# Fitting a nanobody to the helix and strand of an HMA domain

A surface that mixes opposite charges with hydrophobic patches is a difficult chemical problem: a partner has to cover the nonpolar groups without stranding the charged ones away from water. The target here, a bacterial HMA domain-containing protein, presented such a surface along a helix and a neighbouring strand. All structures and changes in binding were computed, with none measured experimentally.

Target sequence: MSNLELKVSGMNCMHCVKRVEKALLELPGIKEVKVDLQTGMVSLDKPDDLSLDEIKAAIKEAGYQVES

Starting nanobody: QVQLQESGGGLVAAGGSLRLSCAASGNIFRIIAWGWYRQAPGKERELVASIEDDGGTEYADSVKGRFTISRDNAKNTVYLAMASLKPEDTAVYYCAAVFDYSEDSNPGRLHLKKYWGQGTQVTVSS

The two are predicted to dock like this:
Amino acid sequence: MSNLELKVSGMNCMHCVKRVEKALLELPGIKEVKVDLQTGMVSLDKPDDLSLDEIKAAIKEAGYQVES
Amino acid sequence: QVQLQESGGGLVAAGGSLRLSCAASGNIFRIIAWGWYRQAPGKERELVASIEDDGGTEYADSVKGRFTISRDNAKNTVYLAMASLKPEDTAVYYCAAVFDYSEDSNPGRLHLKKYWGQGTQVTVSS
């Protein structure tokens, strides 16, 4: 488990934030997600066997893009 | 600290029915979604059914028309009614709940956490 912080563009409202969080909570081993709408920062603890690409894909599927 | 407790699992003949229950206890704030998942031996855990706080439901294609998710908000409990059971439905069934831990004093911040039960075995004999 390691803490991961990502900058995500395009989240303009709390409804958007909720969609991103729900998508991430479906990934294996993701138990907790925090999002700050004003900065676009998404924070979570990532299991070592879950790839960063899977996380980025979940965010893209929800309609948004990781900037880092 | 939150705990989820499943009950209602067991052995049932093919074509039979079971009703699973899952109750949440502990430092409960706000549940915004419930899910039932299952994991058969040698397979990945899969979503079976989910229900959101607005009443919206989703089902895996393999269980549509046979399983029904429902909830009792006053008891913080979710149910899975399983009918027309098949040997392929044999698995450990897990309940999960998503809690909203967002603080009112921090507008624009959303903090969601997902909790899992210990699992209950469902075995469908042919």
């Amino acid at each position: 488990m390691s803490n991961l912080e990502l900058k995500v563009s395009g989240m303009n409202c709390m409804h958007c934030v909720k969609r991103v969080e729900k998508a991430l909570l479906e990934l294996p081993g993701i138990k907790e997600v925090k999002v700050d709408l004003q900065t676009g920062m998404v924070s979570l603890d990532k299991p070592d066997d879950l790839s960063l690409d899977e996380i980025k894909a979940a965010i893209k599927e929800a309609g948004y893009q990781v900037e880092s | 600290q939150v705990q989820l407790q499943e009950s209602g699992g067991g052995l049932v003949a093919a074509g039979g029915s079971l009703r699973l229950s899952c109750a949440a206890s502990g430092n409960i704030f706000r549940i915004i979604a419930w899910g039932w998942y299952r994991q058969a031996p040698g397979k990945e855990r899969e979503l079976v059914a989910s229900i959101e706080d607005d009443g919206g439901t989703e089902y895996a294609d393999s269980v549509k028309g046979r399983f029904t998710i429902s909830r009792d908000n006053a008891k913080n409990t979710v149910y899975l009614a399983m009918a027309s059971l098949k040997p392929e439905d044999t698995a450990v069934y897990y309940c999960a709940a998503v809690f909203d831990y967002s603080e009112d004093s921090n507008p624009g911040r959303l903090h969601l956490k997902k909790y899992w039960g210990q699992g209950t075995q469902v075995t469908v004999s042919s």

Residues are numbered sequentially along each chain, without an antibody numbering scheme. In the starting model, the binder's CDR3 ran beside the target strand, with G108, L110, L112 and K114 hydrogen bonding backbone to backbone with target L37, V35, V33 and K31, respectively. The binder's framework Y37 hydrogen bonded to target E26, and its CDR2 residue E52 formed a salt bridge with target K22. Each variant was made from the running best and compared with it.

## 1. G108P

G108P, in CDR3, was predicted to weaken binding. Glycine had made a backbone hydrogen bond with target L37, whereas proline, which has no amide hydrogen, only grazed target V35 and L37. The binder's R109 also lost its salt bridge with target D36. New contacts, including binder D100 with target K18, apparently did not compensate, and the starting design remained the running best.

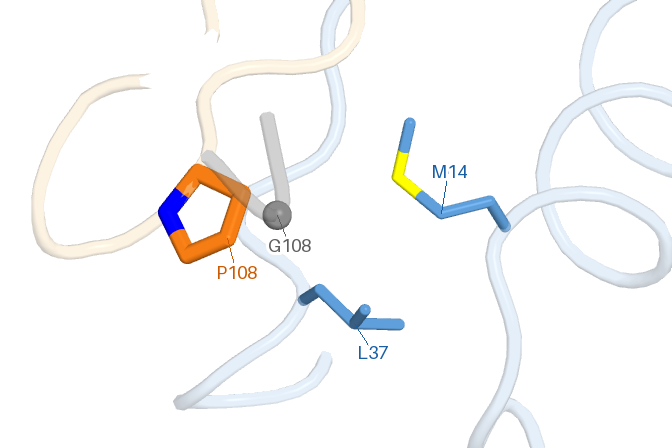
G108P near target M14 and L37, with the old side chain gray, the new one orange and target residues blue, as in every close-up. Each close-up shows one of several predicted models, with close polar atoms joined by dashes; only those that persist from model to model count as bonds in the text.

## 2. G108L

G108L left predicted binding about the same and was not kept. Leucine preserved the backbone bond and added packing against target L37 and Q38. The binder's L110 and L112 lost contacts with the target helix, however, which may have cancelled the gain.

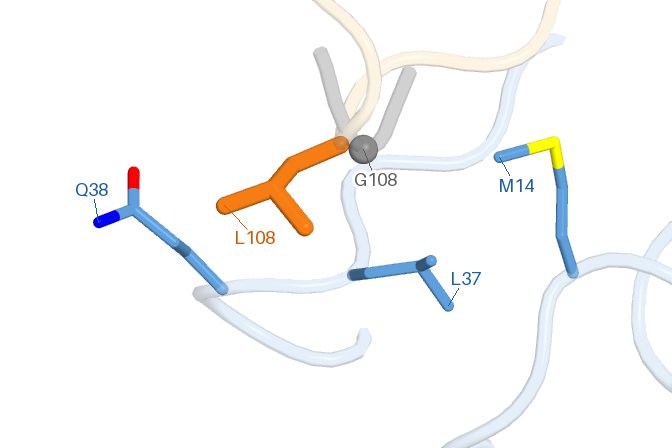
G108L beside target M14, L37 and Q38.

## 3. K114E

With K114E, in CDR3, the modelled interaction got much weaker. Lysine had lain against target L25, hydrogen bonded to its backbone and formed a salt bridge with target E26. The variant could not be placed reliably on the target and was dropped. A shorter, negative side chain beside that glutamate plausibly turned attraction into repulsion.

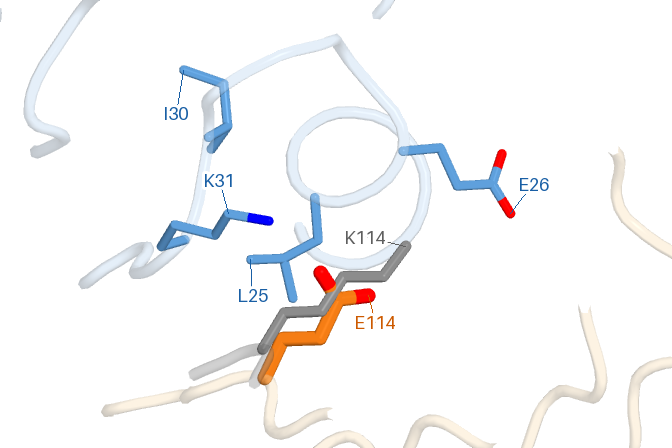
K114E with target L25, E26, I30 and K31.

## 4. G108Y + K114Y

G108Y + K114Y was predicted to bind far worse and was discarded. No dependable complex emerged, so the new contacts were unknown. Tyrosine at 114 could not reproduce the salt bridge with target E26, but the added bulk at 108 might also have contributed.

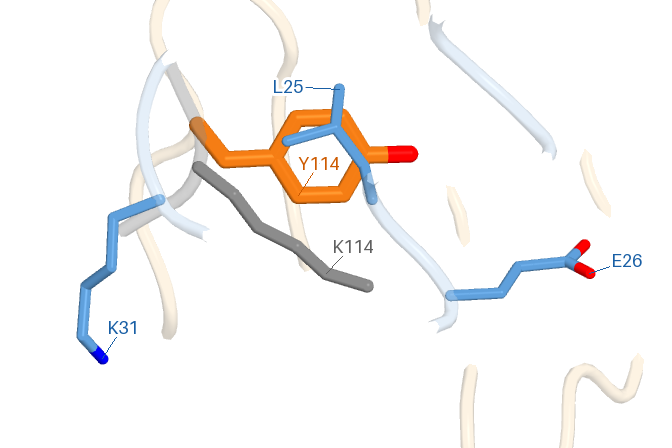
K114Y with target L25, E26 and K31.

## 5. R109H

R109H, in CDR3, made little difference to predicted binding and was not adopted. Arginine had packed against target D36 and formed a salt bridge with it; histidine kept the packing and made a hydrogen bond instead. A full positive charge therefore seemed dispensable here.

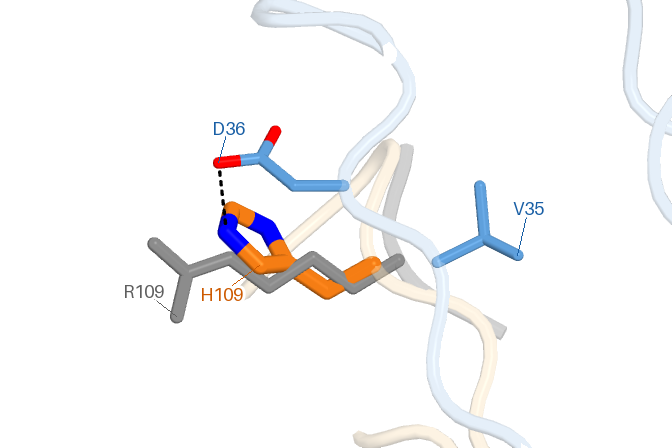
R109H next to target V35 and D36.

## 6. H111I + K114W

For H111I + K114W, both in CDR3, the predicted effect was strongly negative. Histidine had hydrogen bonded to target E32 and rested against target E32 and K34. Isoleucine could not supply that bond, nor tryptophan the charge of lysine. With no trustworthy pose, the two losses could not be separated, and neither replacement was kept.

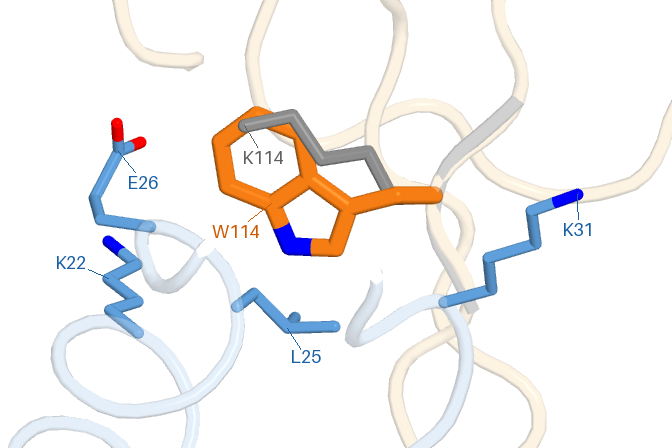
K114W near target K22, L25, E26 and K31, with the variant laid onto the earlier design's pose.

## 7. V98I + R109P

V98I + R109P, both in CDR3, was predicted to weaken binding greatly and was rejected. Valine had only brushed target L25, while arginine had engaged target D36. The variant's placement was uncertain. Proline might have distorted the backbone running along the target strand, though this pair alone could not establish that.

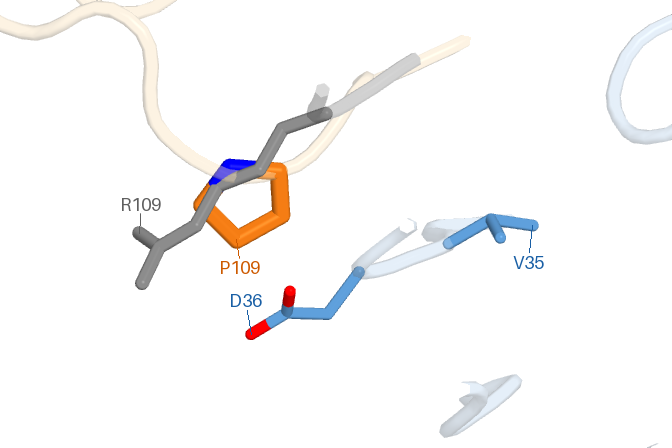
R109P beside target V35 and D36.

## 8. A33E + H111N

The modelled interaction got stronger with A33E + H111N, which became the running best. In CDR1, alanine had made no stable contact, whereas glutamate formed a salt bridge with target K22. Asparagine at 111 kept the packing against target K34 but lost histidine's contacts with target E32.

Elsewhere, binder Y101 picked up a hydrogen bond and packing with target E32, and binder D53 paired with target K18. Better charge matching to the helix lysines was a plausible explanation, but neither replacement was tested alone.

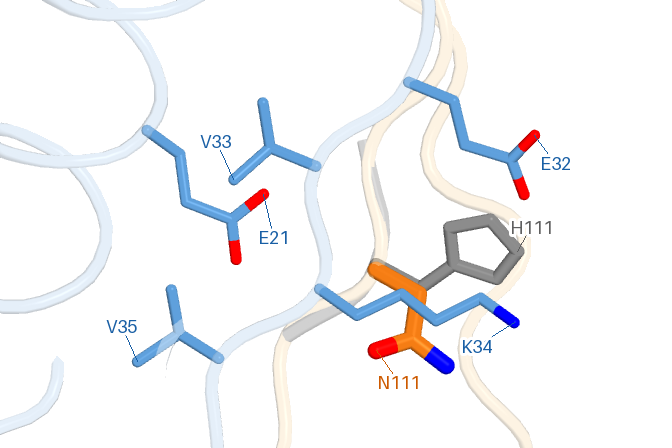
H111N among target E21, E32, V33, K34 and V35.

## 9. G108S + R109V

G108S + R109V was predicted to bind better, and both replacements were carried forward. Serine retained the backbone bond with target L37, added a hydrogen bond to target D36 and packed against target Q38. Valine gave up arginine's salt bridge but lay across target K34 and D36. Binder N111 now hydrogen bonded to target E32, from which binder Y101 withdrew. Valine's preference for extended backbones may have suited the strand pairing, although the credit belonged to the pair.

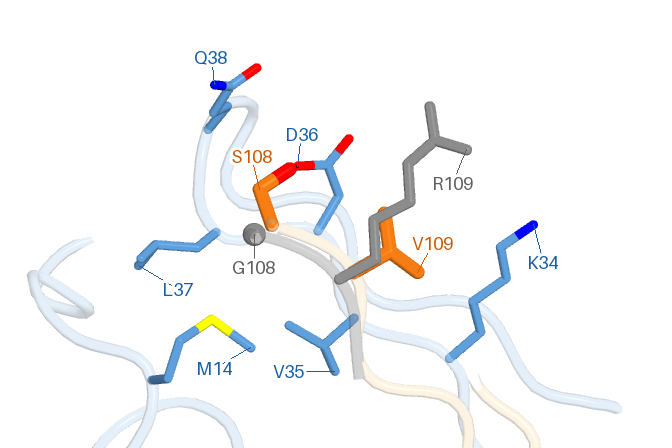
G108S + R109V with target M14, K34, V35, D36, L37 and Q38.

## 10. L110R + K113A

L110R + K113A, both in CDR3, made the modelled interaction much weaker and was set aside. Leucine had packed against target V17, K18 and E21. Arginine reached target M14 and formed a salt bridge with target E21, but left V17 and K18. Alanine at 113 still touched target E32, as lysine had. Hydrogen bonds from binder S108 to target D36 and binder L112 to target E21 also disappeared. The new salt bridge was probably a poor trade for hydrophobic packing, though K113A may have shared the cost.

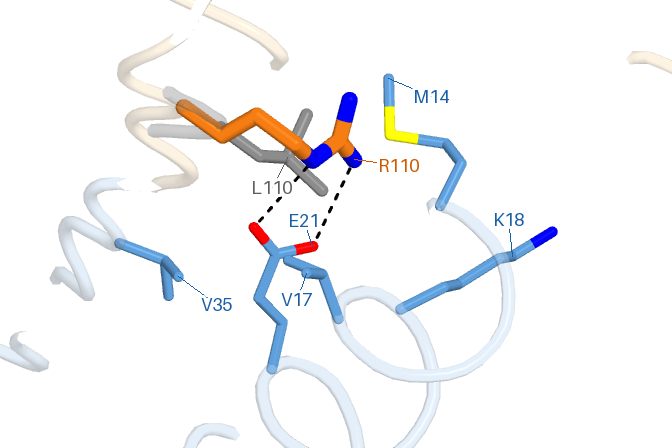
L110R against target M14, V17, K18, E21 and V35.

## 11. I32R + D53A

The predicted effect of I32R + D53A was large and negative, so neither was retained. The binder's I32, in CDR1, had been in faint contact with target K18, and its D53, in CDR2, had formed a salt bridge with that lysine. The pair removed a negative partner and introduced a positive charge nearby. Repulsion was a reasonable inference, but there was no reliable pose to confirm it.

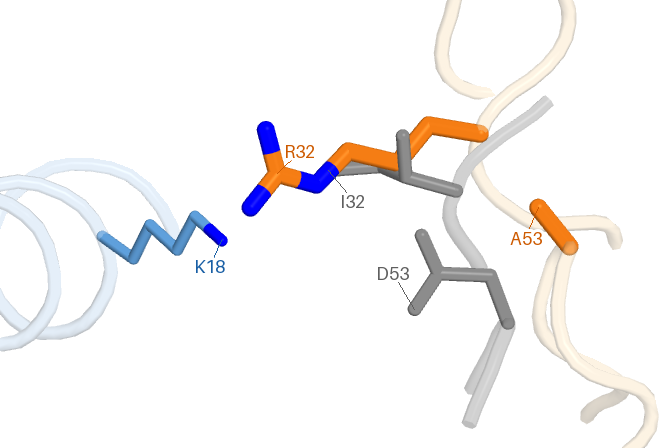
I32R + D53A around target K18.

## 12. K114W

K114W on its own was predicted to bind far worse and was dropped. Lysine had been packing against target L25 and pairing with target E26; with tryptophan, no convincing complex formed. This replacement could thus have accounted for the result of variant 6 without any contribution from H111I.

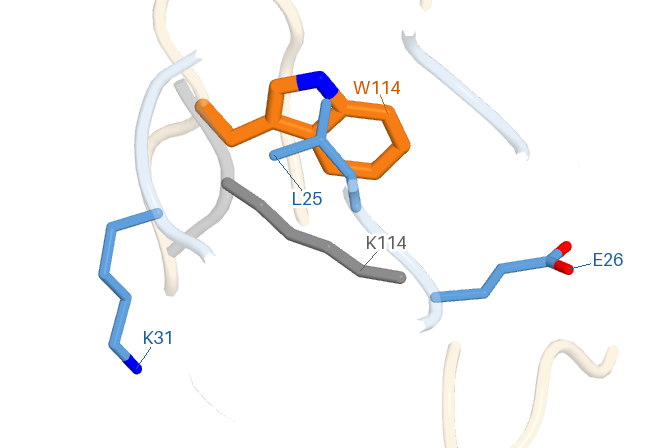
K114W beside target L25, E26 and K31.

## 13. S108T

With S108T, the modelled interaction was essentially unchanged, and serine stayed. Threonine kept the backbone bond with target L37 and the packing against target Q38, but lost the hydrogen bond to target D36. That bond therefore appeared to contribute little.

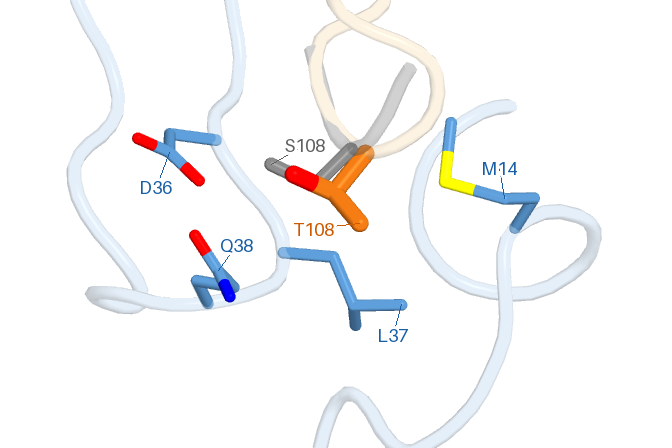
S108T with target M14, D36, L37 and Q38.

## 14. K114F

K114F was predicted to weaken binding sharply and was not kept. Phenylalanine could in principle cover target L25, but offered no charge for target E26, and the variant had no dependable pose. Acidic and aromatic replacements had now fared alike, suggesting that this position needed lysine's combination of a slender chain and a positive tip.

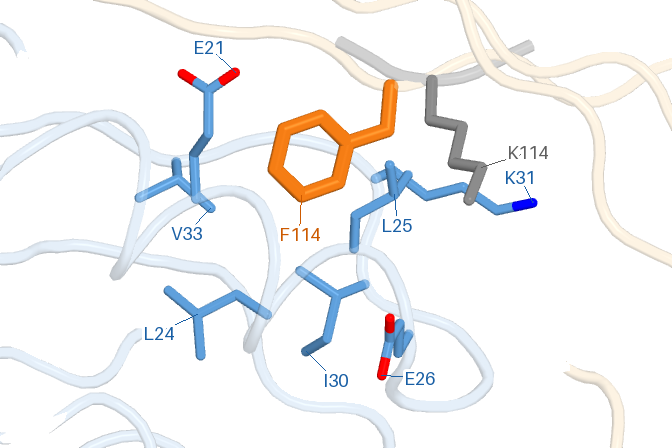
K114F among target E21, L24, L25, E26, I30, K31 and V33.

## 15. V98I

V98I alone was predicted to strengthen binding and became the running best. Valine had scarcely reached target L25, whereas isoleucine, one carbon larger, packed against it and probably filled a small hydrophobic gap. This pointed to R109P as the likelier cause of the loss in variant 7, although the surrounding sequence had since changed.

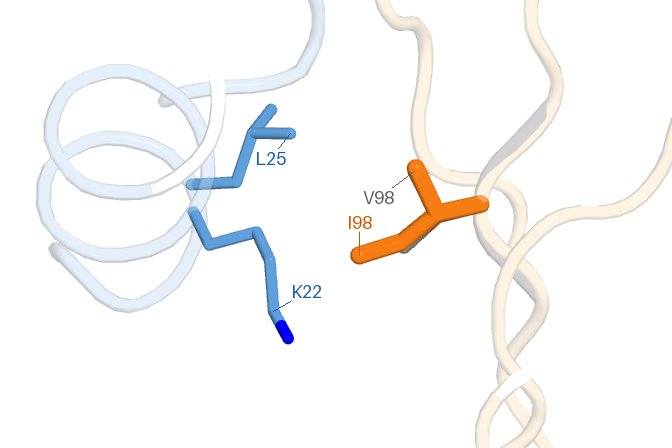
V98I near target K22 and L25.

## 16. V109I + L112F

V109I + L112F, both in CDR3, was predicted to bind worse and was discarded. Isoleucine kept valine's contact with target D36 but lost target K34. Phenylalanine preserved the backbone hydrogen bonds at 112, yet its packing shifted from target E21 and L25 to target K18 and E21. Binder L110 also traded target E21 for M14. The larger side chains may have fitted less closely, but their effects were not separated.

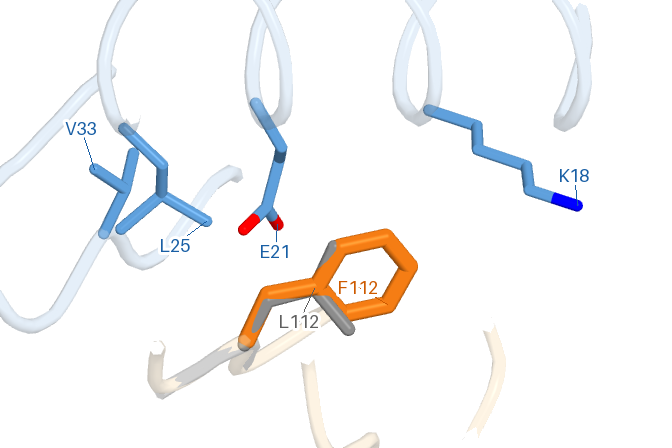
L112F with target K18, E21, L25 and V33.

## 17. K113R

K113R had no clear effect on predicted binding, so lysine was retained. Arginine packed against target E32 as lysine had, and added a salt bridge with it. The cost of removing water from the charges may have offset their attraction.

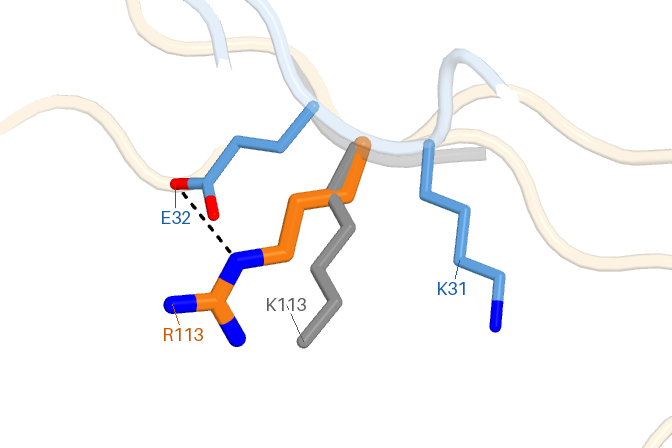
K113R beside target K31 and E32.

## 18. Y101I

For Y101I, in CDR3, the predicted effect was positive, and the replacement was kept. Tyrosine no longer had a stable target contact in the running best, and isoleucine only skimmed target E32. The contacts did not explain the improvement.

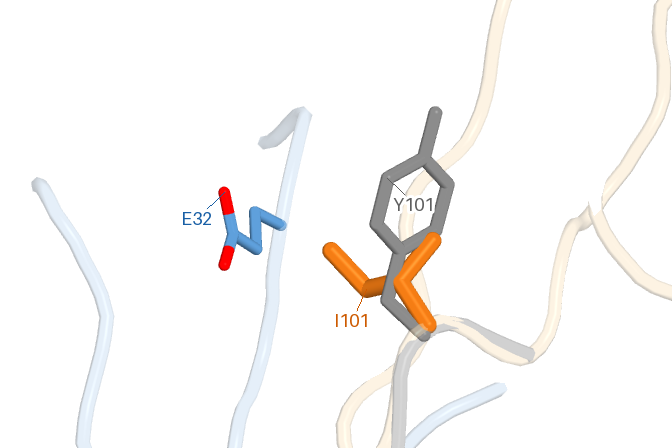
Y101I near target E32.

## The resulting design

The overall best was variant 18, carrying A33E + V98I + Y101I + G108S + R109V + H111N. It was predicted to bind far better than the starting nanobody, and its interface was modelled with confidence.

Final sequence: QVQLQESGGGLVAAGGSLRLSCAASGNIFRIIEWGWYRQAPGKERELVASIEDDGGTEYADSVKGRFTISRDNAKNTVYLAMASLKPEDTAVYYCAAIFDISEDSNPSVLNLKKYWGQGTQVTVSS

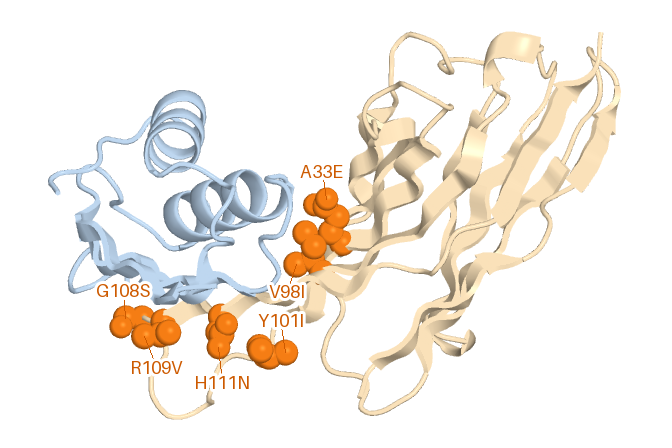
The whole final complex, with the target pale blue, the binder pale orange and side chains that differ from the start as orange spheres.

## What this target wants from a binder

The predictions favored a CDR3 paired with the target strand through the backbone of binder positions 108, 110, 112 and 114. Serine or threonine suited 108, while valine at 109 and asparagine at 111 appeared in improved pairs. Variants with proline at 108 or 109 fared worse.

Toward the helix, the models favored aliphatic side chains: binder L110 against target V17, K18 and E21, and binder L112 and I98 against target L25. Arginine at 110 and phenylalanine at 112 looked best avoided, though each was tested only in a pair. Isoleucine was preferred to tyrosine at 101, for reasons that remained unclear.

The clearest predicted requirement was binder K114, lying across target L25 and pairing with target E26, which binder Y37 also hydrogen bonded. Every acidic or aromatic replacement at 114 came with a large predicted loss. Acidic partners appeared to suit the helix lysines, with binder D53 facing target K18 and binder E33 and E52 facing target K22, although E33 also sat near the like charge of target E26. Salt bridges to target D36 and E32 seemed optional: the predictions favored preserving the backbone pairing, close hydrophobic packing and matched charges along the helix.